Minibinder variants against a bacterial proline–tRNA ligase

Target, bacterial proline–tRNA ligase (possibly a single domain of it): MRGVEVGHIFKLGTKYSEAMNCTFVDKEGKSHPIQMGCYGIGVERTAAAVIEQHYDENGIKWPLSVAPYHVIVVPVNMKKEEQVENAEKIYKQLESIGVETILDDRDERPGFKFKDAELIGIPMRITVGKDIVEGKVEFILRETGEKELIALEDIEARVREEFKKNNVRL
Starting minibinder, 81 residues: GKMTIVEHRGVTVVVIESKDGERVLVIIFINGRARVMLLIPVEQIPPDSKLIIRFRNVTTIITFDKNKKVTKVEIEVRHHH

Co-folded model of the target and the binder:
């Protein structure tokens, strides 16, 4: 018998991993294990009441100060090596400075990745698409929907600007 | 999207069914800190099923109906021993 596959949901950071057991039990009492899941998030934030006050029809809108992840990096086309390699570099760069970052490296249509990013409510999205050939990526704020095209070398400064604007220390 | 929030003994579970009906997001807070975040494709959910999440001394049970919609969220907390 084949178990139910949940698939890759995200490439998670490596900071914390804690075992959990996730199982579907169907109406016949048969167990179907989940292939993978999201592991522990080791941050001290009081976030449940905040979710009730900060969401829209598309999902959560975490304030930066309590967000379990700060940035999601989304390569648009997993078959484009320059998009994937640069997305991985951005992910590592941001993790190295203490920014909690998700890399969405699923081989999936970009619209689904964008919807998932909005659902989980990550405050900042960095989309690595066609403009990477000119050394540029999209930077998107979940709170406002504001989009801008920024150069690779400006990513760290732009992310730090959001932390400063929100009075959140790295 | 529909949001369900249940709290019991220092554990808060937030379950969000996405607007397009294709995802269920589960977030489990223990003592005010987010500890589990699980994004589930609805296509992977059996109809009329329960999702059982065991993490530390906490068991979360999420019940889905025949249309794969969330109908109940339960939290069990074991004290150590």
């Amino acid at each position: 018998m084949r178990g139910v596959e949940v698939g890759h949901i995200f490439k998670l950071g490596t900071k914390y991993s804690e075992a959990m057991n996730c199982t579907f039990v169907d109406k016949e009492g048969k167990s179907h294990p989940i292939q993978m899941g999201c592991y522990g998030i080791g941050v001290e934030r009081t976030a449940a009441a905040v979710i009730e006050q900060h969401y829209d029809e598309n999902g959560i809108k975490w304030p930066l100060s309590v967000a379990p992840y700060h940035v999601i990096v989304v390569p648009v086309n997993m078959k484009k090596e320059e998009q994937v390699e640069n997305a991985e570099k951005i992910y590592k760069q941001l993790e190295s400075i203490g920014v909690e970052t998700i890399l969405d490296d699923r081989d999936e249509r970009p619209g689904f990745k964008f919807k998932d990013a909005e659902l989980i409510g990550i405050p900042m999205r960095i989309t690595v698409g066609k403009d990477i050939v000119e050394g540029k990526v999209e930077f998107i704020l979940r709170e406002t929907g504001e989009k801008e095209l920024i150069a690779l070398e400006d990513i760290e400064a732009r992310v730090r600007e959001e932390f400063k604007k929100n009075n959140v220390r790295l | 999207g529909k949001m369900t929030i249940v709290e019991h003994r220092g554990v808060t579970v937030v379950v969000i069914e996405s607007k397009d009906g294709e995802r269920v997001l589960v977030i489990i807070f223990i003592n005010g800190r987010a500890r589990v975040m699980l994004l589930i494709p609805v296509e992977q959910i059996p109809p009329d099923s329960k999702l059982i999440i065991r993490f530390r001394n906490v068991t979360t049970i999420i019940t889905f109906d025949k249309n794969k919609k969330v109908t109940k969220v339960e939290i069990e907390v074991r004290h150590h021993h």

Proline–tRNA ligase is the enzyme that attaches proline to its tRNA. All structures and binding effects on this page were computed from models, and none has been tested in an experiment.

The site on the target combined an exposed strand, two helices and several loops. In the starting model, strand 5 of the binder ran along the target strand N21–V25, and backbone hydrogen bonds joined the binder's K50, I52 and R54 to the target's V25, T23 and N21. The binder's strands 1 to 3 covered the helix residues A48, I51 and E52, and also reached L119 and I120 on a second helix. Strand 4 crossed the middle, near the target's F10, M20 and I41. Charged pairs lay around the edge: the binder's K19 with E57, D20 with K115, R23 with D116, R33 with E44 and R56 with E18. Each variant below carried one mutation and was compared with the current lead, which at the outset was the starting design.

1. The first variant was R54N, on strand 5 of the binder. Its predicted binding was about the same, so the current lead was kept. R54 had been joined to the target's N21 through the backbones of both residues, and N54 still formed a hydrogen bond to N21. The arginine side chain had made no listed contact of its own, which probably explains why losing its charge cost so little.

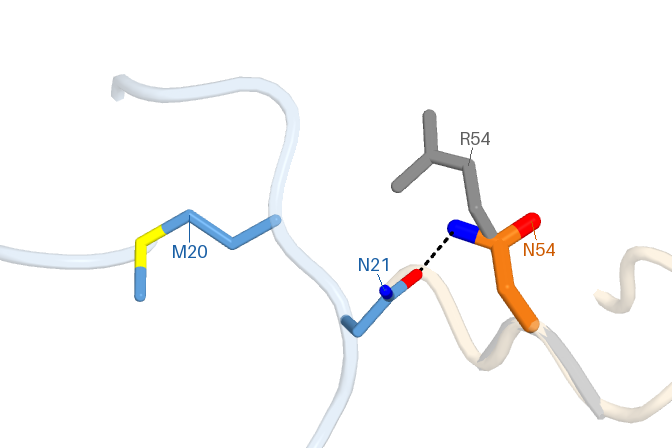
Close-up of R54N beside target residues M20 and N21, with the old side chain in gray, the new one in orange and the target's residues in blue. Each close-up shows one of several predicted models, with close polar atoms joined by dashes; the text follows the consensus of the predictions, so the two can differ.

2. F29I, on strand 3, was predicted to be tolerated, with no real gain, and the current lead did not change. F29 had packed against the target's A47, A48, I51 and W62. The smaller I29 kept only A47 and A48. Isoleucine is still nonpolar, and that may have been enough for this greasy surface even with less of it covered.

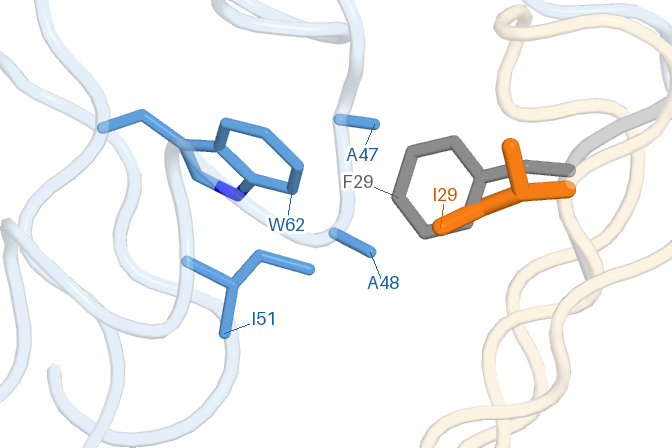
Close-up of F29I with target residues A47, A48, I51 and W62.

3. R54E returned to strand 5 and reversed the charge there. Computed binding stayed level, and the current lead stood. The backbone-to-backbone hydrogen bond with the target's N21 was still present in the new model. As with R54N, the side chain seems to have mattered less than the backbone pairing beneath it.

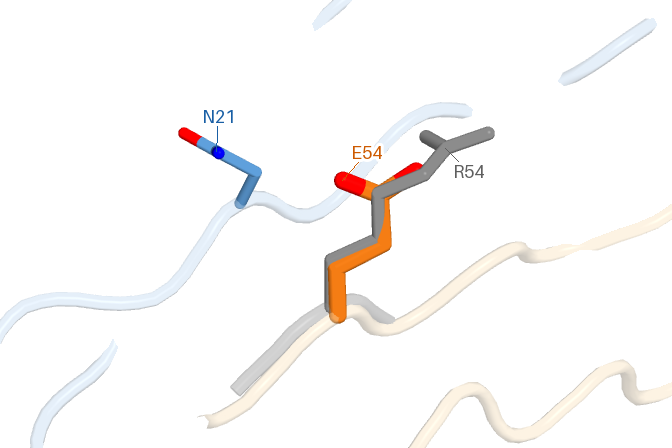
Close-up of R54E with target residue N21.

4. L25W, on strand 3, was predicted to be severely damaging and was not carried forward. L25 had packed on L119 and I120, two nonpolar residues on a target helix. With tryptophan in its place, the model no longer gave a trustworthy placement of the binder, so there were no new contacts to read. The likeliest reason is size, since the large double ring may not have fitted where leucine had.

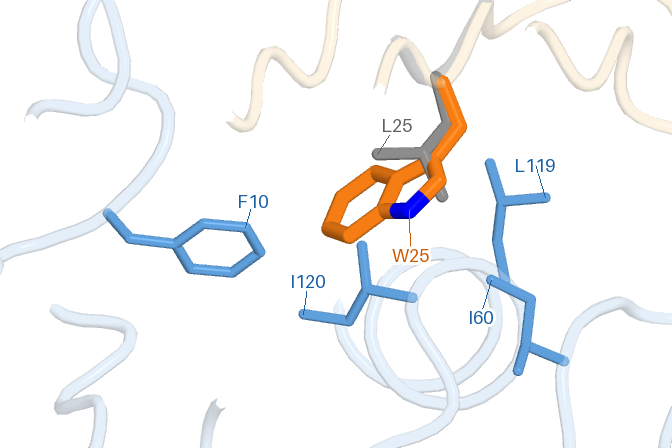
Close-up of L25W, the variant laid onto the earlier design's pose, with target residues F10, I60, L119 and I120.

5. P41Y, on strand 4, was predicted to be advantageous, and it became the current lead. P41 had done little more than graze the target's V6. Y41 packed on F112 and D116 and formed hydrogen bonds to R106 and D116. Nearby, the binder's R23 moved away from the like-charged R106, and its side chain gained a hydrogen bond to the backbone of F112. Tyrosine probably suited this spot because it offers both an aromatic ring and a polar hydroxyl to a patch that is part aromatic, part charged.

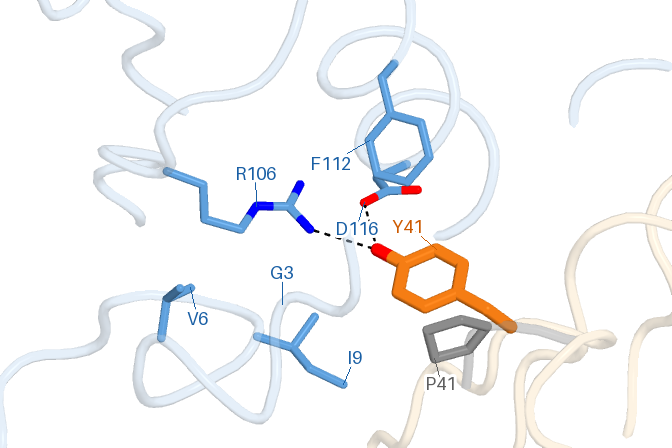
Close-up of P41Y with target residues G3, V6, I9, R106, F112 and D116.

6. With F55Y, at the far end of strand 5, predicted binding was essentially unchanged, and the lead carrying Y41 was retained. F55 had packed on the target's E18 and M20. The binder's Y55 kept both contacts and added a hydrogen bond to E18. The contacts alone do not explain why that extra bond brought no predicted benefit.

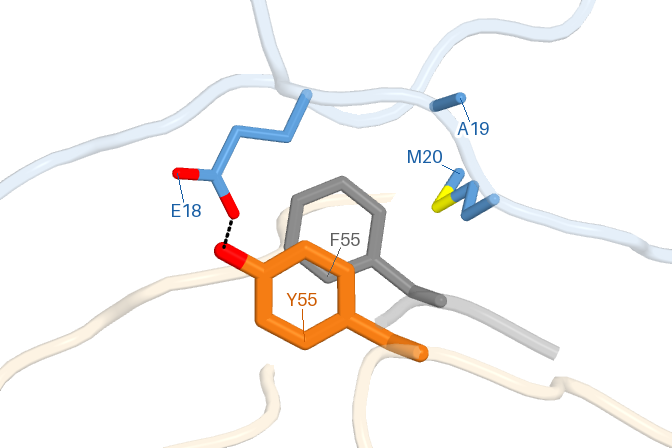
Close-up of F55Y with target residues E18, A19 and M20.

7. L51S, in the middle of strand 5, left computed binding where it was, and the current lead was kept. L51 had packed on the target's F24, and the small, polar S51 still touched it. Elsewhere, the binder's I40 came to pack on F24, and the side chain of Q44 formed a hydrogen bond to the backbone of G7. These neighboring contacts may have made up for the lost nonpolar bulk.

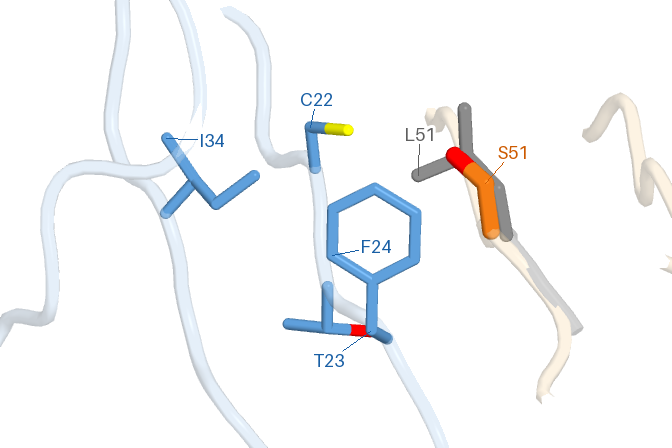
Close-up of L51S with target residues C22, T23, F24 and I34.

8. The I16V mutation, on strand 2, was predicted to be neutral and was not adopted. I16 had packed on the target's Y55 and I60. V16, one carbon shorter, packed on L119 instead, while the binder's M37 lost its contact with I120. A nonpolar side chain still met a nonpolar surface, which probably accounts for the small effect.

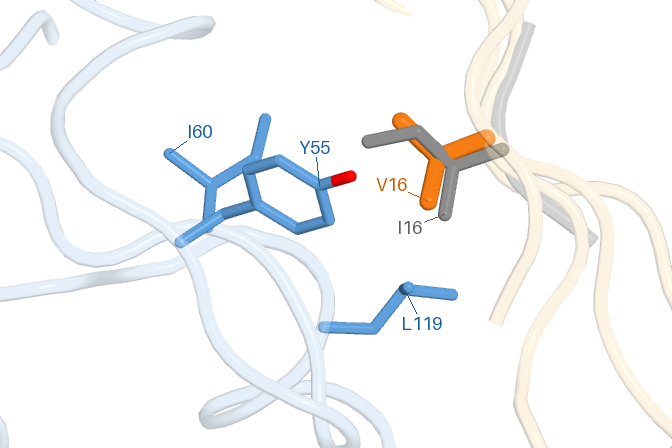
Close-up of I16V with target residues Y55, I60 and L119.

9. For R23Y, on strand 3, computed binding went down by a large margin, and the current lead was unchanged. R23 had formed a salt bridge with D116, a side-chain hydrogen bond to the backbone of F112, and packing contacts with F112, K115 and L119, despite the like charge of K115 nearby. Y23 only brushed the target's Y69. The whole binder also settled differently: M3 left I51 and Y55 for D104, and I5 left E52 for R106. Tyrosine has no positive charge to pair with D116, which is a likely part of the loss.

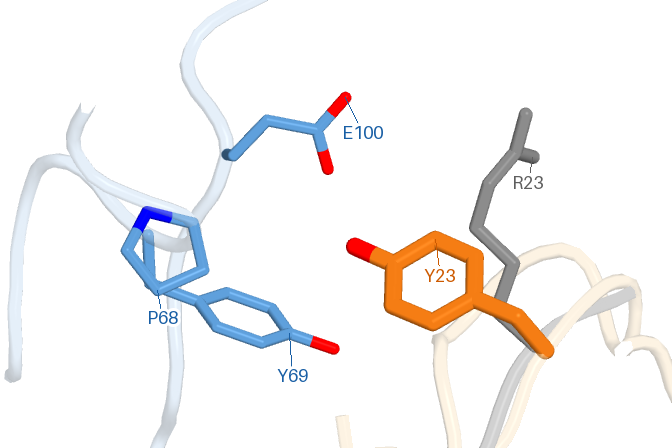
Close-up of R23Y, the old binder laid onto the new pose, with target residues P68, Y69 and E100.

10. I45V, in the loop before strand 5, was predicted to be tolerated, about level with the current lead, which stayed in place. I45 had packed on the target's F24, and V45 did the same. The binder's M37 also gained a contact with F10. Valine is a little smaller but equally nonpolar, so it probably served the ring of F24 nearly as well.

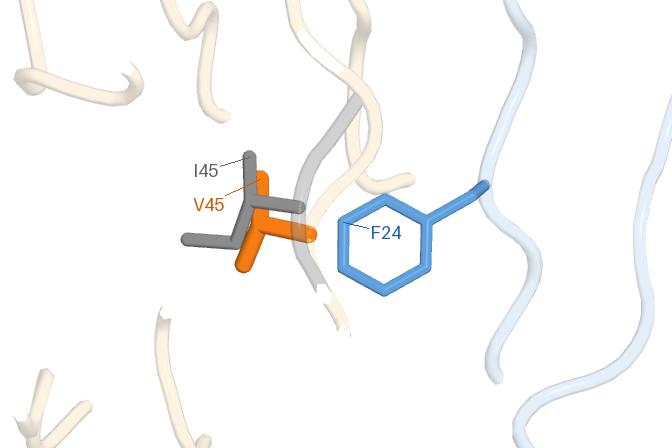
Close-up of I45V with target residue F24.

11. Y41A replaced the tyrosine on strand 4 with alanine. Predicted binding was weaker, so Y41 stayed in the current lead. The hydrogen bonds to R106 and D116 disappeared, as did the packing on F112 and D116, and A41 merely skimmed H8. The binder's R23 also lost its hydrogen bond to the backbone of F112 and again lay close to R106, which has the same charge. Alanine has neither ring nor hydroxyl, and this probably explains the drop.

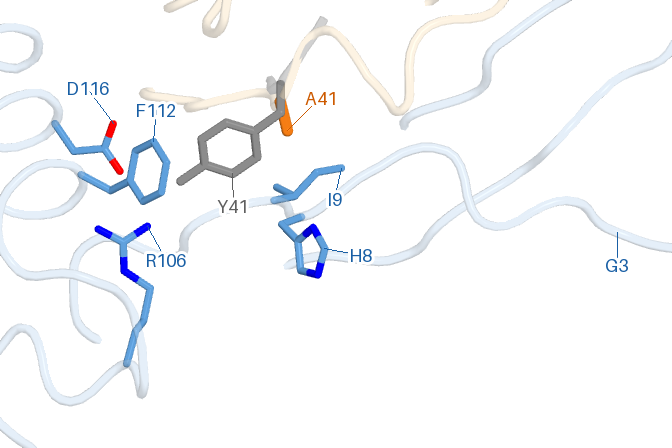
Close-up of Y41A with target residues G3, H8, I9, R106, F112 and D116.

12. F29Y, on strand 3, was predicted to be highly damaging, and the current lead kept F29. The phenylalanine had packed on A47, A48, I51 and W62 of the target, whereas Y29 packed on I51 alone. The two side chains differ only by a hydroxyl, so a polar group was probably unwelcome against this nonpolar surface. That reading also fits F29I, which stayed nonpolar and held level.

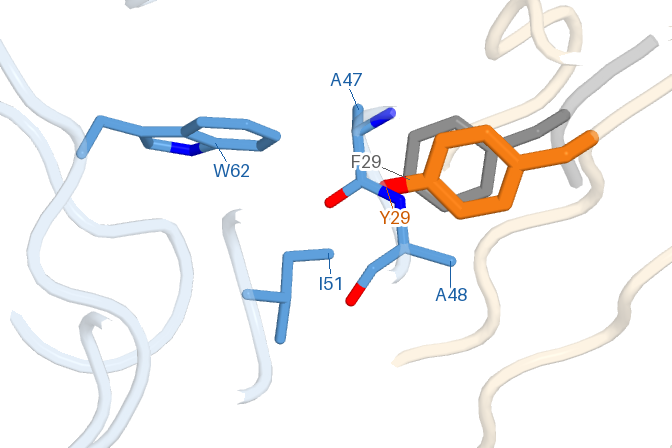
Close-up of F29Y with target residues A47, A48, I51 and W62.

13. No clear change in predicted binding followed from L51V, on strand 5, and the current lead remained. V51 only skimmed C22, T23 and F24, where L51 had packed on F24. The binder's I45 and I53 lost contacts with F24 and C22, but M3 gained E52, V14 gained A48, and L39 gained a backbone hydrogen bond with H8. Gains and losses may roughly have cancelled.

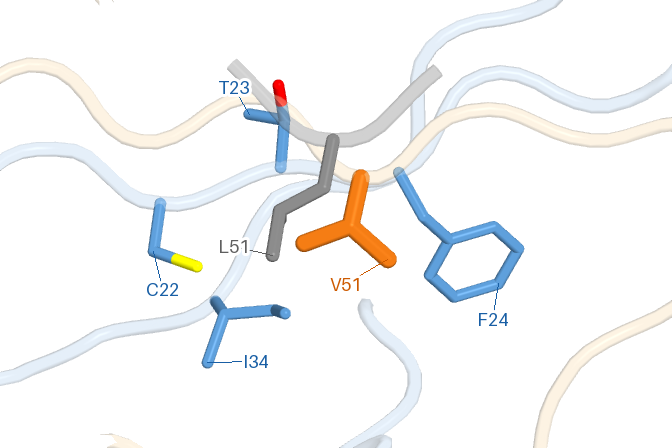
Close-up of L51V with target residues C22, T23, F24 and I34.

14. S18I, in the loop after strand 2, was predicted to weaken binding greatly, and it was dropped. S18 had touched the target's L119 only lightly. With isoleucine there, the model could not place the binder reliably. The bulkier side chain may have been too large for this tight spot, but without a dependable pose the contacts cannot confirm it.

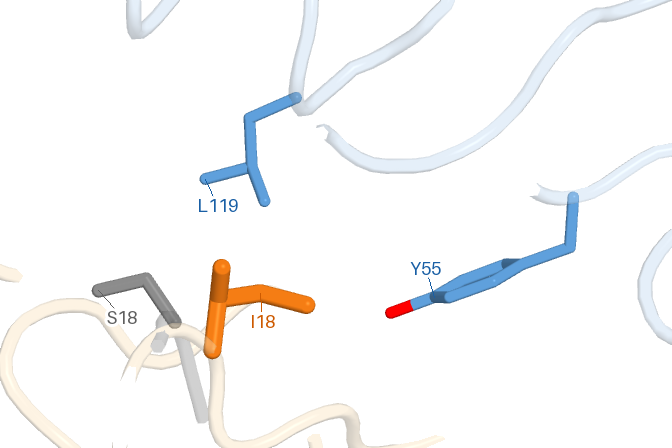
Close-up of S18I with target residues Y55 and L119.

15. I45T tried a more polar side chain in the loop before strand 5. Computed binding held steady, and the current lead was not replaced. T45 still packed on the target's F24. Other parts of the binder gained contacts: F29 with T46, A34 with V43, and R33 in a salt bridge with E44. Threonine is similar in size to valine, which may be why the contact with F24 survived.

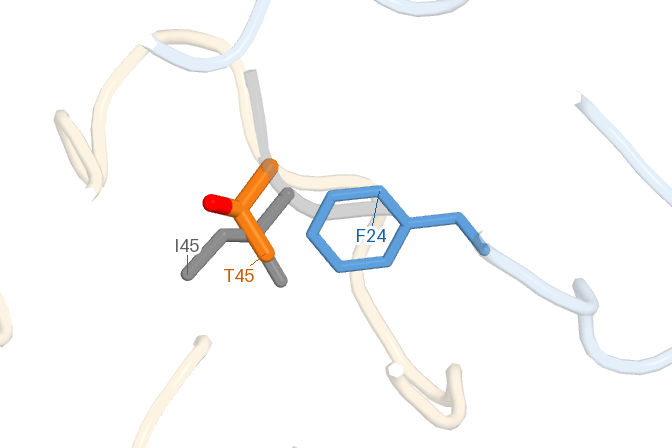
Close-up of I45T with target residue F24.

16. I53V, on strand 5, was predicted to be tolerated without improving on the current lead, which was kept. I53 had packed on the target's C22, and V53 packed on both C22 and M20. The swap exchanged one nonpolar side chain for a slightly smaller one, so a small effect is unsurprising.

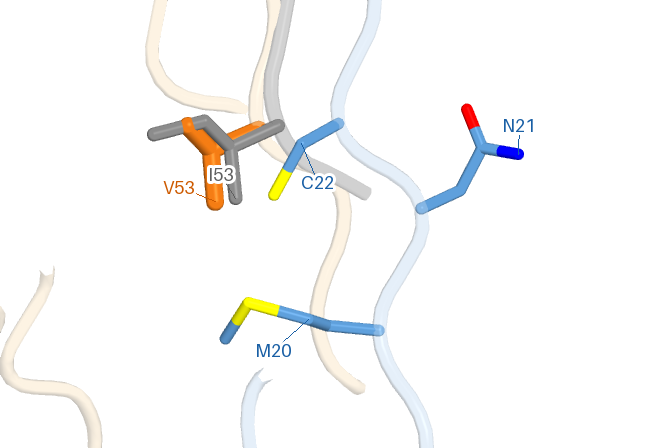
Close-up of I53V with target residues M20, N21 and C22.

17. K19E, in the loop after strand 2, was predicted to strengthen binding, and it joined Y41 in the new current lead. This was surprising on charge grounds: K19 had formed a salt bridge with the target's E57, while E19 only grazed that residue and carried the same charge. The binder's F29, Y41 and I53 gained contacts with T46, H8 and M20, but these do not clearly account for the gain.

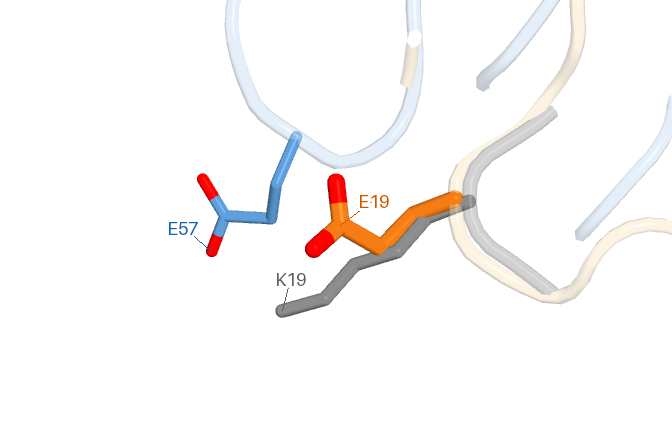
Close-up of K19E with target residue E57.

18. A34E, on strand 4, was predicted to be advantageous and was carried forward with Y41 and E19. A34 had barely met the target's L12 and T46, and E34 touched G42 and E44 just as lightly. The larger change was next door, where the binder's R35 packed on W62 and P68 and its side chain formed a hydrogen bond to the backbone of V66. The benefit may therefore have come through R35 rather than from the glutamate itself.

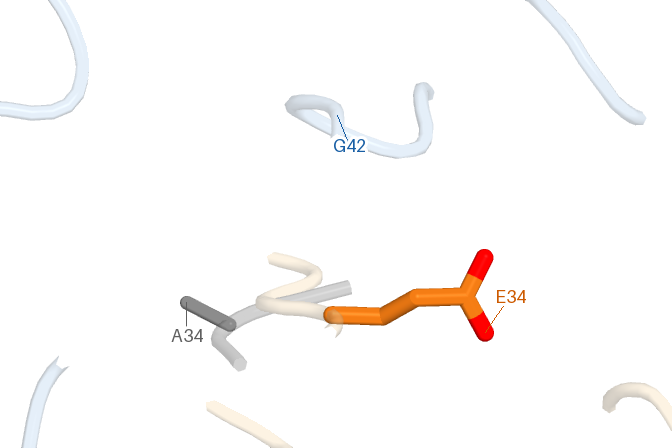
Close-up of A34E, the old binder laid onto the new pose, with target residue G42.

The overall best design was this lead, which combined P41Y, K19E and A34E. Its predicted binding was far stronger than that of the starting design.

Final design: GKMTIVEHRGVTVVVIESEDGERVLVIIFINGRERVMLLIYVEQIPPDSKLIIRFRNVTTIITFDKNKKVTKVEIEVRHHH

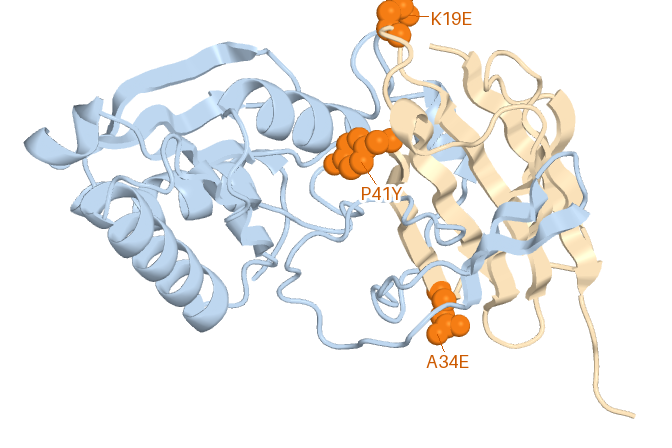
The whole final complex, with the target in pale blue, the binder in pale orange and the side chains that differ from the start as orange spheres.

What this target wants from a binder

The predictions favored a nonpolar core with a few well-placed polar groups beside it. Against the helix residues A48 and I51, position 29 of the binder needed a nonpolar side chain: isoleucine held level with phenylalanine, while tyrosine was costly. Position 25, facing L119 and I120, suited leucine and did not accept tryptophan. Position 18, close to L119, favored a small residue such as serine over isoleucine.

Around F112 and D116, the predictions favored arginine at position 23, where it can pair with D116, and tyrosine at position 41, where both proline and alanine did worse. Replacing R23 with tyrosine cost the binder its original pose.

Along the target strand N21–V25, backbone pairing seemed to matter more than the exact side chains. Position 54 accepted arginine, asparagine or glutamate, and position 51 accepted leucine, serine or valine. Positions 45 and 53 also tolerated modest trimming, as did position 16 over on strand 2. Tyrosine at position 55 was no better than phenylalanine.

Glutamate was favored at positions 19 and 34, but the reasons are uncertain, because neither made a strong contact of its own. It would be unsafe to conclude that negative charge is generally welcome near E57 or E44. For further designs, the predictions support keeping R23, L25 and Y41, keeping position 29 nonpolar, and avoiding added bulk at positions 18 and 25.